# Replacements in a nanobody designed against a Desulfobacula protein

The starting design is a 119-residue nanobody with no reliably predicted position on its target, a predicted DNA-binding protein from Desulfobacula. The target sequence may represent only one domain.

Target: MDTATFIKVSRKALGLTQDQLSPLINKKRYNISFYESGKTTPPGDVVLKIIQLRFPELCLSDTHSKSEDNPKTGKKQTESPKMLVA

Starting design: QVQLVESGGGLVQAGGSLRLSCAASGSSFIFLYSGWYRQAPGKQRELVATIYGDGTTEYADSVKGRFTISRDNAKNTVYLQMNSLKPEDTAVYYCRHLLAYDGTYHSYWGQGTQVTVSS

Backbone model:
């Protein structure tokens, strides 16, 4: 699977338009359109952000889940978006 | 801002069924990802079922054909229908949502609900 196809398939799996994806990865809609058509190679940090959204188990660090993922309490847990790779 | 309420766990005999619910309340958001996880005593937490924003689903091999994840967007609720339950399905089940709002995304976990399958 090439990068252009990966970005498009991942965006569609998340149920997002290009405009909705734009703020989540801090790229303009026209950048996303160029990435998905293969006209422009996306930067590595864009690909990683999309991996984190599509496959959160692969990229979220164990370190930030330890204190906020206490299932014993059963209370609401909120995570601020932090990119461990970025 | 967002609160998760899980329900539907309990004790059931082998071969029986349960339906877990995980409602998300609060401000407007878009579901990017929802998943059900389980953790049996002395074992690692495992991903059981996933539903993505477009409604596509994925399952662990151990539950394929027996469990079904679904989402009701009008109620902001994700369900796990568990059929043909086995004693090895006994665990605490957790829902997780990845939600988009306010120009970013957030991950939330439910409190956990016990499922016990007796022989």
């Amino acid at each position: 699977m090439d990068t252009a196809t990966f970005i498009k398939v991942s965006r569609k799996a998340l149920g997002l338009t290009q405009d909705q994806l734009s703020p989540l990865i801090n790229k303009k809609r026209y950048n996303i359109s160029f990435y998905e058509s293969g006209k422009t190679t996306p930067p590595g940090d864009v690909v990683l952000k999309i991996i984190q959204l599509r496959f959160p188990e692969l990229c979220l660090s164990d370190t930030h889940s330890k204190s906020e993922d206490n299932p014993k309490t059963g209370k609401k847990q909120t995570e601020s978006p932090k990119m461990l790779v970025a | 801002q967002v609160q998760l309420v899980e329900s539907g766990g309990g004790l059931v005999q082998a071969g029986g069924s349960l339906r877990l619910s995980c409602a998300a309340s609060g401000s407007s958001f878009i579901f990017l990802y929802s998943g059900w996880y389980r953790q049996a005593p002395g074992k690692q937490r495992e991903l059981v079922a996933t539903i993505y924003g477009d409604g596509t689903t994925e399952y662990a091999d151990s539950v394929k054909g027996r469990f079904t994840i679904s989402r009701d967007n009008a109620k902001n609720t994700v369900y796990l229908q568990m059929n043909s339950l086995k004693p090895e399905d006994t665990a605490v089940y957790y829902c997780r949502h990845l939600l988009a709002y306010d120009g970013t995304y957030h991950s939330y976990w439910g409190q956990g609900t016990q499922v016990t399958v007796s022989s």

Nothing here is measured: all structures and effects on binding are computed. Residues are numbered sequentially along each chain, not by an antibody scheme. Every replacement is made in the current lead, initially the starting design, and compared against it.

## Alanine in place of Tyr105, methionine in place of Tyr108

Both tyrosines lie in the binder's CDR3 loop and have no assignable contacts. Predicted affinity after the two replacements is about unchanged. The mutant still lacks a defined position, and neither replacement is kept.

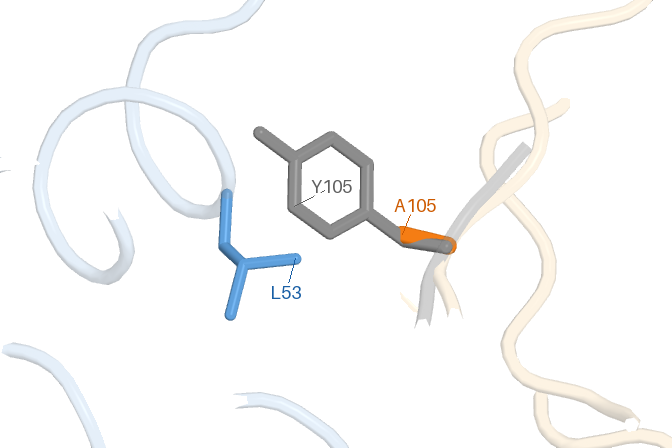
Alanine (orange) in place of Tyr105 (gray) near target Leu53 (blue), with the old binder overlaid on the new pose. The close-ups each come from a single predicted structure, whose polar contacts are dashed; some don't hold up in repeat predictions, and the text doesn't count them.

## Phenylalanine in place of Tyr108

This replacement removes only the hydroxyl of Tyr108, whose partners are undefined. It leaves modelled affinity much the same. Placement remains uncertain, and the starting design stays.

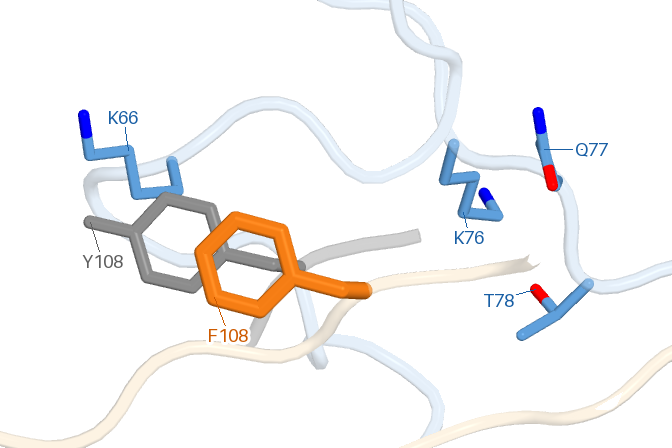
Phenylalanine in place of Tyr108, with target Lys66, Lys76, Gln77 and Thr78.

## Aspartate in place of Gly103

Gly103 of CDR3 has no established partner. Introduced here, aspartate gives a predicted affinity that is roughly conserved. The new side chain rests against target Pro23, apparently to little effect, and is not carried forward.

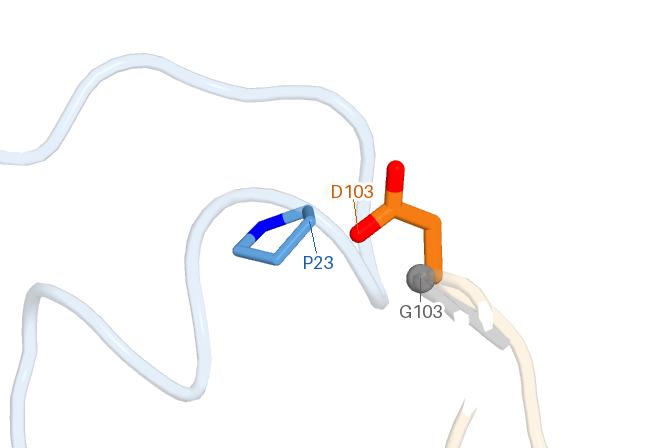
Aspartate in place of Gly103 near target Pro23, with the old binder overlaid on the new pose.

## Phenylalanine in place of Gly53

Gly53, in CDR2, likewise has no assignable contacts. The model estimates that phenylalanine diminishes binding. No clear pose emerges, but the loop may need glycine's small size or flexibility. Glycine stays.

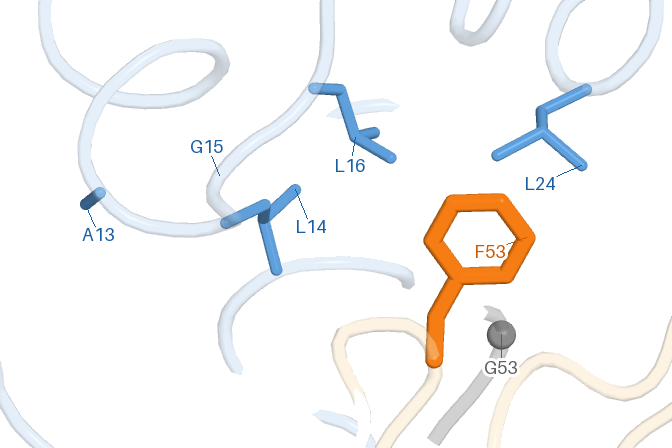
Phenylalanine in place of Gly53, with target Ala13 to Leu16 and Leu24.

## Leucine in place of Tyr33, asparagine in place of Asp54

This mutant removes a ring from CDR1 and a negative charge from CDR2, neither with a defined partner. What the pair does is boost predicted binding greatly, and it becomes the current lead.

The binder now settles into a pose. Leu33 packs against target Arg54 and Pro56. Binder Asn54 lies against target Lys12 and Ala13, hydrogen-bonding to the Lys12 backbone and, through its own backbone, to that of Ala13. A neutral amide plausibly suits this helix end, although this mutant alone cannot divide the credit.

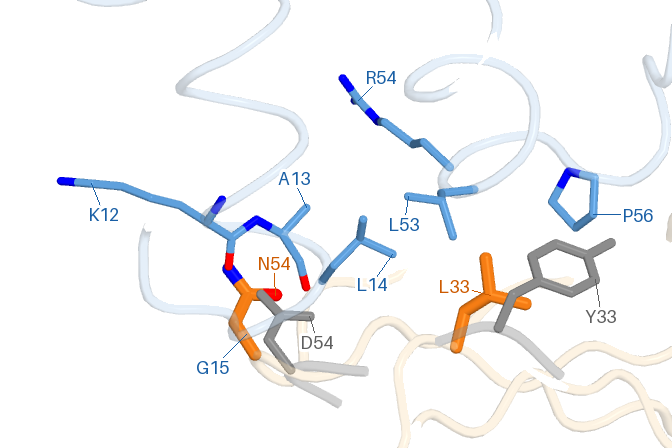
Leucine in place of Tyr33 and asparagine in place of Asp54, with target Lys12 to Gly15, Leu53, Arg54 and Pro56.

## Arginine in place of Tyr101

Tyr101 of CDR3 makes no lasting contact with the target. The computed effect of arginine on binding is about neutral. The pose moves, but arginine also finds no steady partner, suggesting a peripheral position. It is not kept.

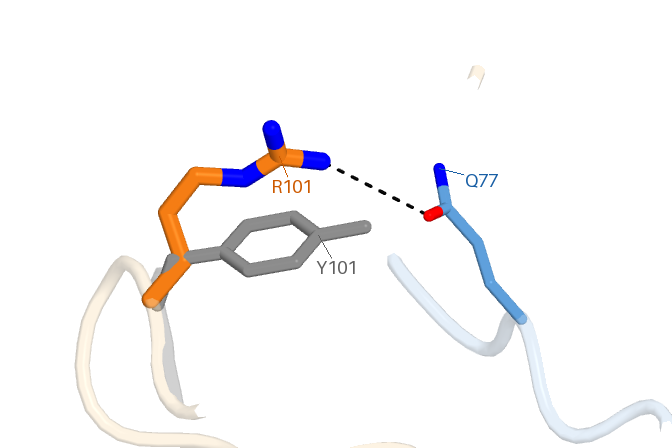
Arginine in place of Tyr101 near target Gln77, with the old binder overlaid on the new pose.

## Glutamate in place of Leu33

Leu33 sits against target Arg54 and Pro56. Predicted affinity with glutamate is sharply reduced, so leucine stays. The mutant has no dependable pose. Despite the nearby arginine, a carboxylate may be costly to bury beside the target's backbone carbonyls.

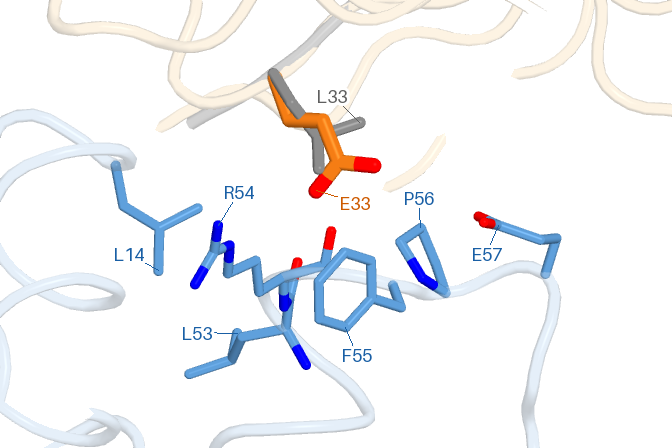
Glutamate in place of Leu33, overlaid on the earlier pose, with target Leu14 and Leu53 to Glu57.

## Isoleucine in place of Leu33

This replacement moves the branch point of the side chain touching target Arg54 and Pro56. It severely compromises modelled affinity and is dropped.

Ile33 keeps both partners and adds target Leu14, while binder Ile30 reaches target Gln20. However, the pose shifts, and binder Tyr52 loses its packing against target Ala13 and Arg54 and its hydrogen bond to the Arg54 backbone. Branching near the main chain probably displaces these more valuable contacts.

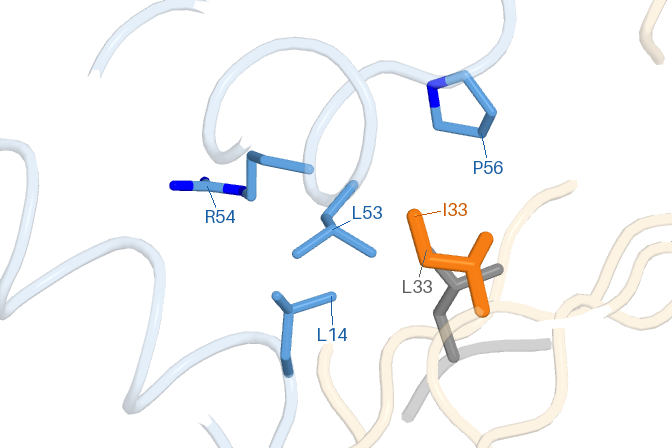
Isoleucine in place of Leu33, with target Leu14, Leu53, Arg54 and Pro56.

## Aspartate in place of Asn54

Binder Asn54 hydrogen-bonds to target Lys12 and Ala13. Restoring aspartate gives a predicted affinity that is heavily compromised, and the pose becomes uncertain. This reversal isolates asparagine, which stays, as necessary to the earlier gain. Its amide can donate a hydrogen bond to carbonyls at the helix end, which would likely repel aspartate.

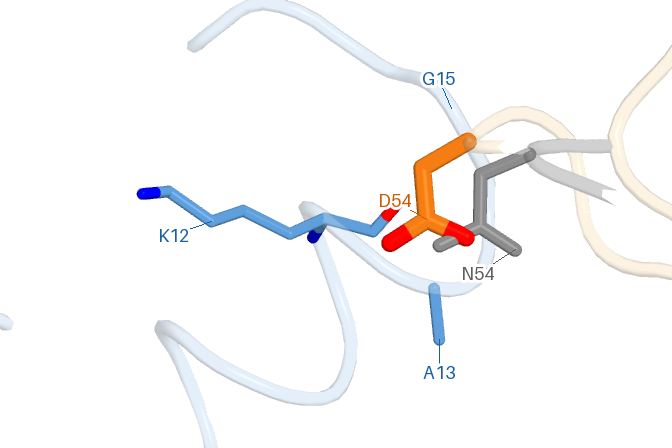
Aspartate in place of Asn54, with target Lys12, Ala13 and Gly15.

## Lysine in place of Thr56

Thr56 of CDR2 only grazes target Ala13. The model estimates that lysine greatly diminishes binding, so threonine stays. The defined pose disappears, a result that so light a contact does not explain.

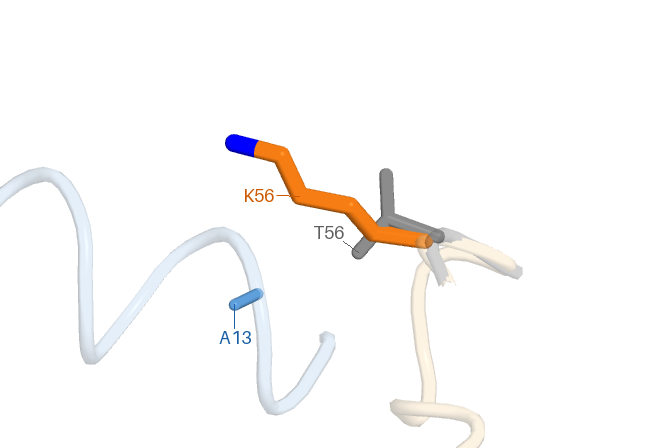
Lysine in place of Thr56, overlaid on the earlier pose, with target Ala13.

## Tyrosine in place of Asn54

An aromatic ring replaces the amide held against target Lys12 and Ala13. It reduces predicted binding steeply and is discarded. The binder can no longer be placed reliably, probably because tyrosine is too large to reproduce asparagine's hydrogen bond.

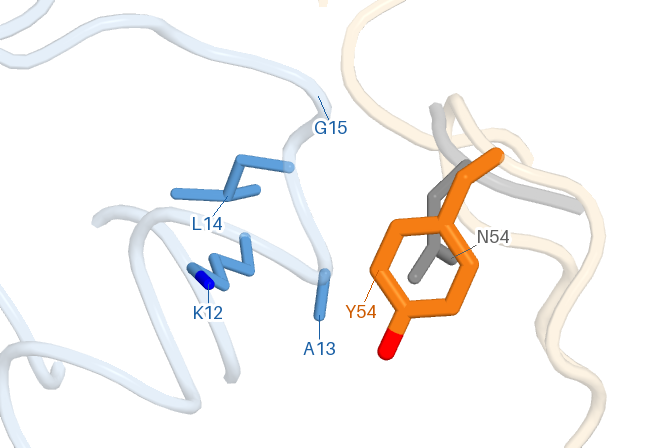
Tyrosine in place of Asn54, overlaid on the earlier pose, with target Lys12 to Gly15.

## Threonine in place of Gly53

In the current lead, Gly53 shares a main-chain hydrogen bond with target Ala13. The computed effect of threonine on binding is strongly negative, and glycine stays. No settled pose remains. Together with the phenylalanine result, this suggests that the close backbone approach leaves little room for a side chain.

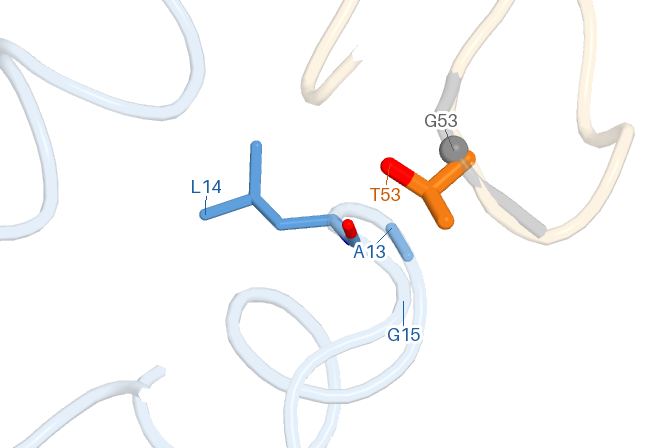
Threonine in place of Gly53, overlaid on the earlier pose, with target Ala13 to Gly15.

## Arginine in place of Ile30

Ile30 of CDR1 leans on target Leu16. Predicted affinity with arginine is improved, making this mutant the current lead.

The pose adjusts: Arg30 brushes target Gly15, Leu16 and Gln20, and binder Leu32 loses contact with target Leu14. These contacts do not explain the gain, though a polar side chain may suit a partly exposed site.

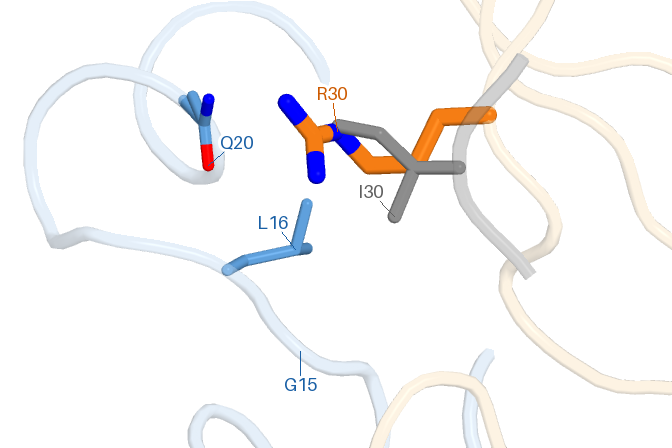
Arginine in place of Ile30, with target Gly15, Leu16 and Gln20.

## Aspartate in place of Tyr105

Tyr105 now covers target Leu24 and Leu53. Aspartate severely compromises expected affinity and is not kept. The pose is no longer defined, likely because a short, charged group cannot substitute for a ring on this hydrophobic patch. Alanine was tolerated here only in a design with no settled pose to lose.

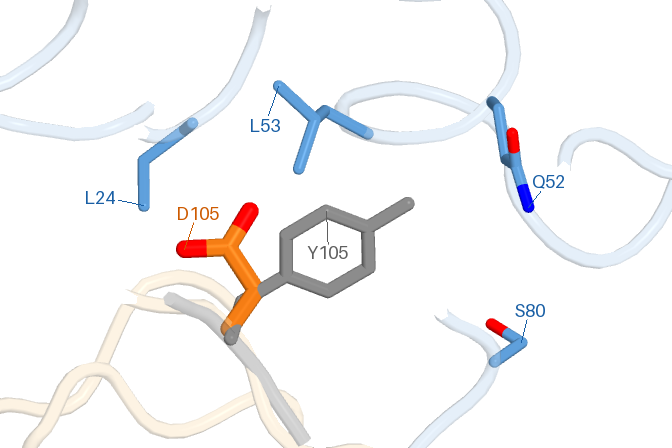
Aspartate in place of Tyr105, overlaid on the earlier pose, with target Leu24, Gln52, Leu53 and Ser80.

## Leucine in place of Arg30

Arg30 lightly touches target Gly15, Leu16 and Gln20. Leucine gives a lower predicted affinity, so arginine stays. In a shifted pose, Leu30 skims target Leu16 and Gln20, and binder Arg96 gains a salt bridge to target Asp62. Both leucine and isoleucine thus trail arginine, consistent with a polar preference.

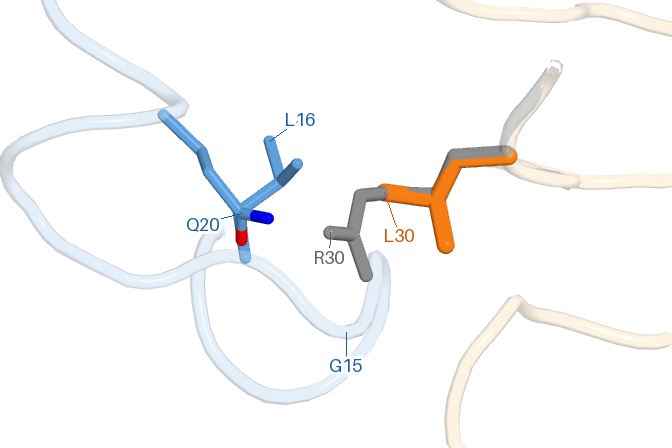
Leucine in place of Arg30, with target Gly15, Leu16 and Gln20.

## Tryptophan in place of Leu98, phenylalanine in place of Tyr108

In CDR3, Leu98 contacts target Leu53, and Tyr108 contacts target Lys76. The model estimates that the pair greatly diminishes binding, and neither is kept. Placement becomes unreliable. Crowding by tryptophan is plausible but unproven, since phenylalanine alone was tested only before a pose emerged.

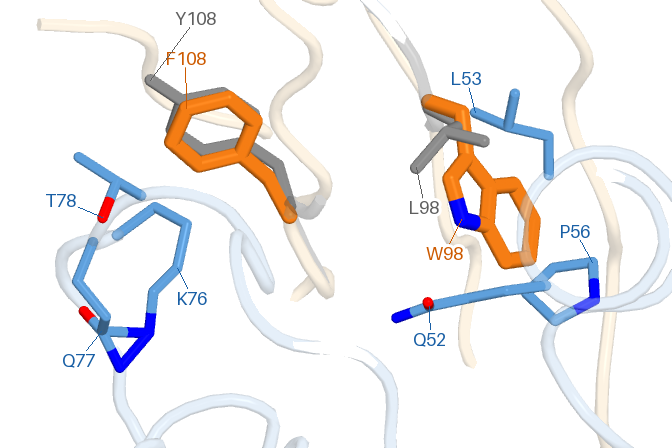
Tryptophan in place of Leu98 and phenylalanine in place of Tyr108, overlaid on the earlier pose, with target Gln52, Leu53, Pro56 and Lys76 to Thr78.

## Isoleucine in place of Arg96

Arg96, at the base of CDR3, rests on target Pro56. Isoleucine reduces predicted binding sharply, so arginine stays. Ile96 still meets Pro56 in an altered pose, where binder Tyr52 gains a hydrogen bond to target Arg54 and binder Trp109 reaches target Leu60. These added contacts leave the loss unexplained.

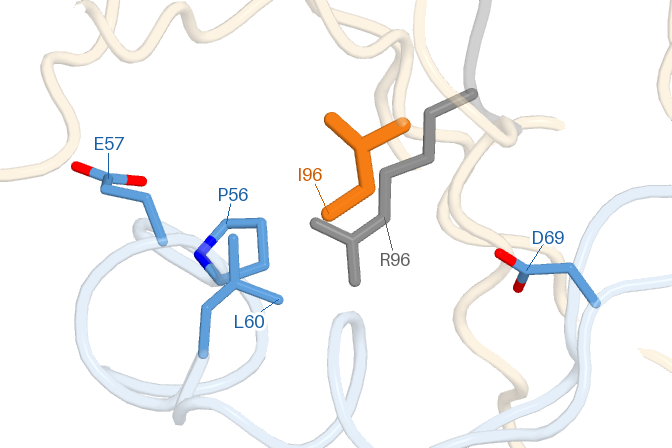
Isoleucine in place of Arg96, with target Pro56, Glu57, Leu60 and Asp69.

## Asparagine in place of Leu33

Leu33 still packs against target Arg54 and Pro56. The computed effect of asparagine on binding is positive, and the mutant becomes the current lead.

Asn33 hydrogen-bonds to the backbone of target Leu53 and Arg54, while binder Leu98 gains contact with target Pro56. A compact amide probably satisfies backbone groups that leucine only covers, without glutamate's charge or isoleucine's early branch.

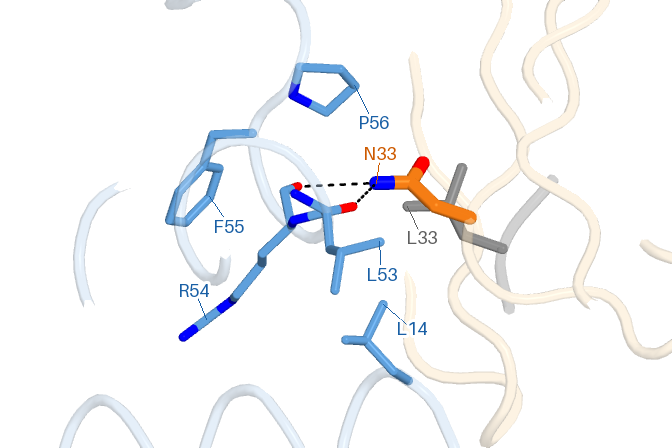
Asparagine in place of Leu33, with target Leu14 and Leu53 to Pro56.

## The final design and what the target favors

The best design carries arginine in place of Ile30, asparagine in place of Tyr33 and asparagine in place of Asp54. It is predicted to bind far better than the starting design, with a confidently modelled interface.

Final design: QVQLVESGGGLVQAGGSLRLSCAASGSSFRFLNSGWYRQAPGKQRELVATIYGNGTTEYADSVKGRFTISRDNAKNTVYLQMNSLKPEDTAVYYCRHLLAYDGTYHSYWGQGTQVTVSS

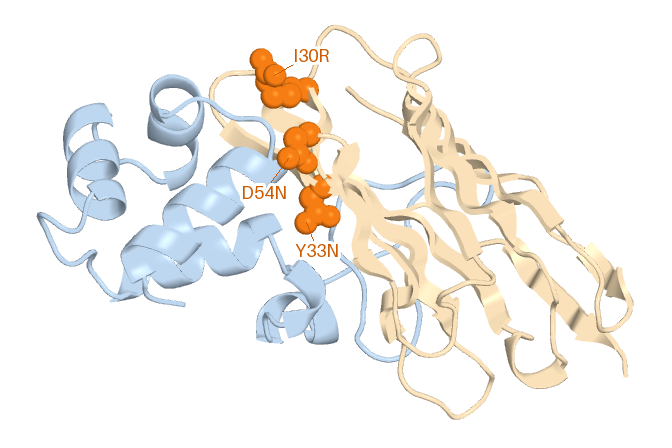
The final complex, with the target pale blue, the binder pale orange and side chains that differ from the start as orange spheres.

The predictions favor compact, neutral residues that hydrogen-bond to two stretches of target backbone. Binder Gly53 and Asn54 engage the helix end at target Lys12 and Ala13, while binder Asn33 and Tyr52 engage the stretch at target Leu53 and Arg54.

Beside these, the favored design places an aromatic Tyr105 on target Leu24 and Leu53, with a hydrogen bond to target Gln52, and an aliphatic Leu98 on target Leu53 and Pro56. Arginine is preferred at binder positions 30 and 96, and threonine at 56, for less clear reasons. A salt bridge from binder Glu58 to target Arg54 and framework contacts with target Glu57, Thr73 and Glu79 are modelled but untested by replacement.

In the binder, the predictions disfavor negative charge at 33, 54 and 105, added bulk at 53, 54 and possibly 98, isoleucine at 33 and 96, and lysine at 56. Extra contacts alone do not ensure better predicted binding, particularly when the pose shifts to make them.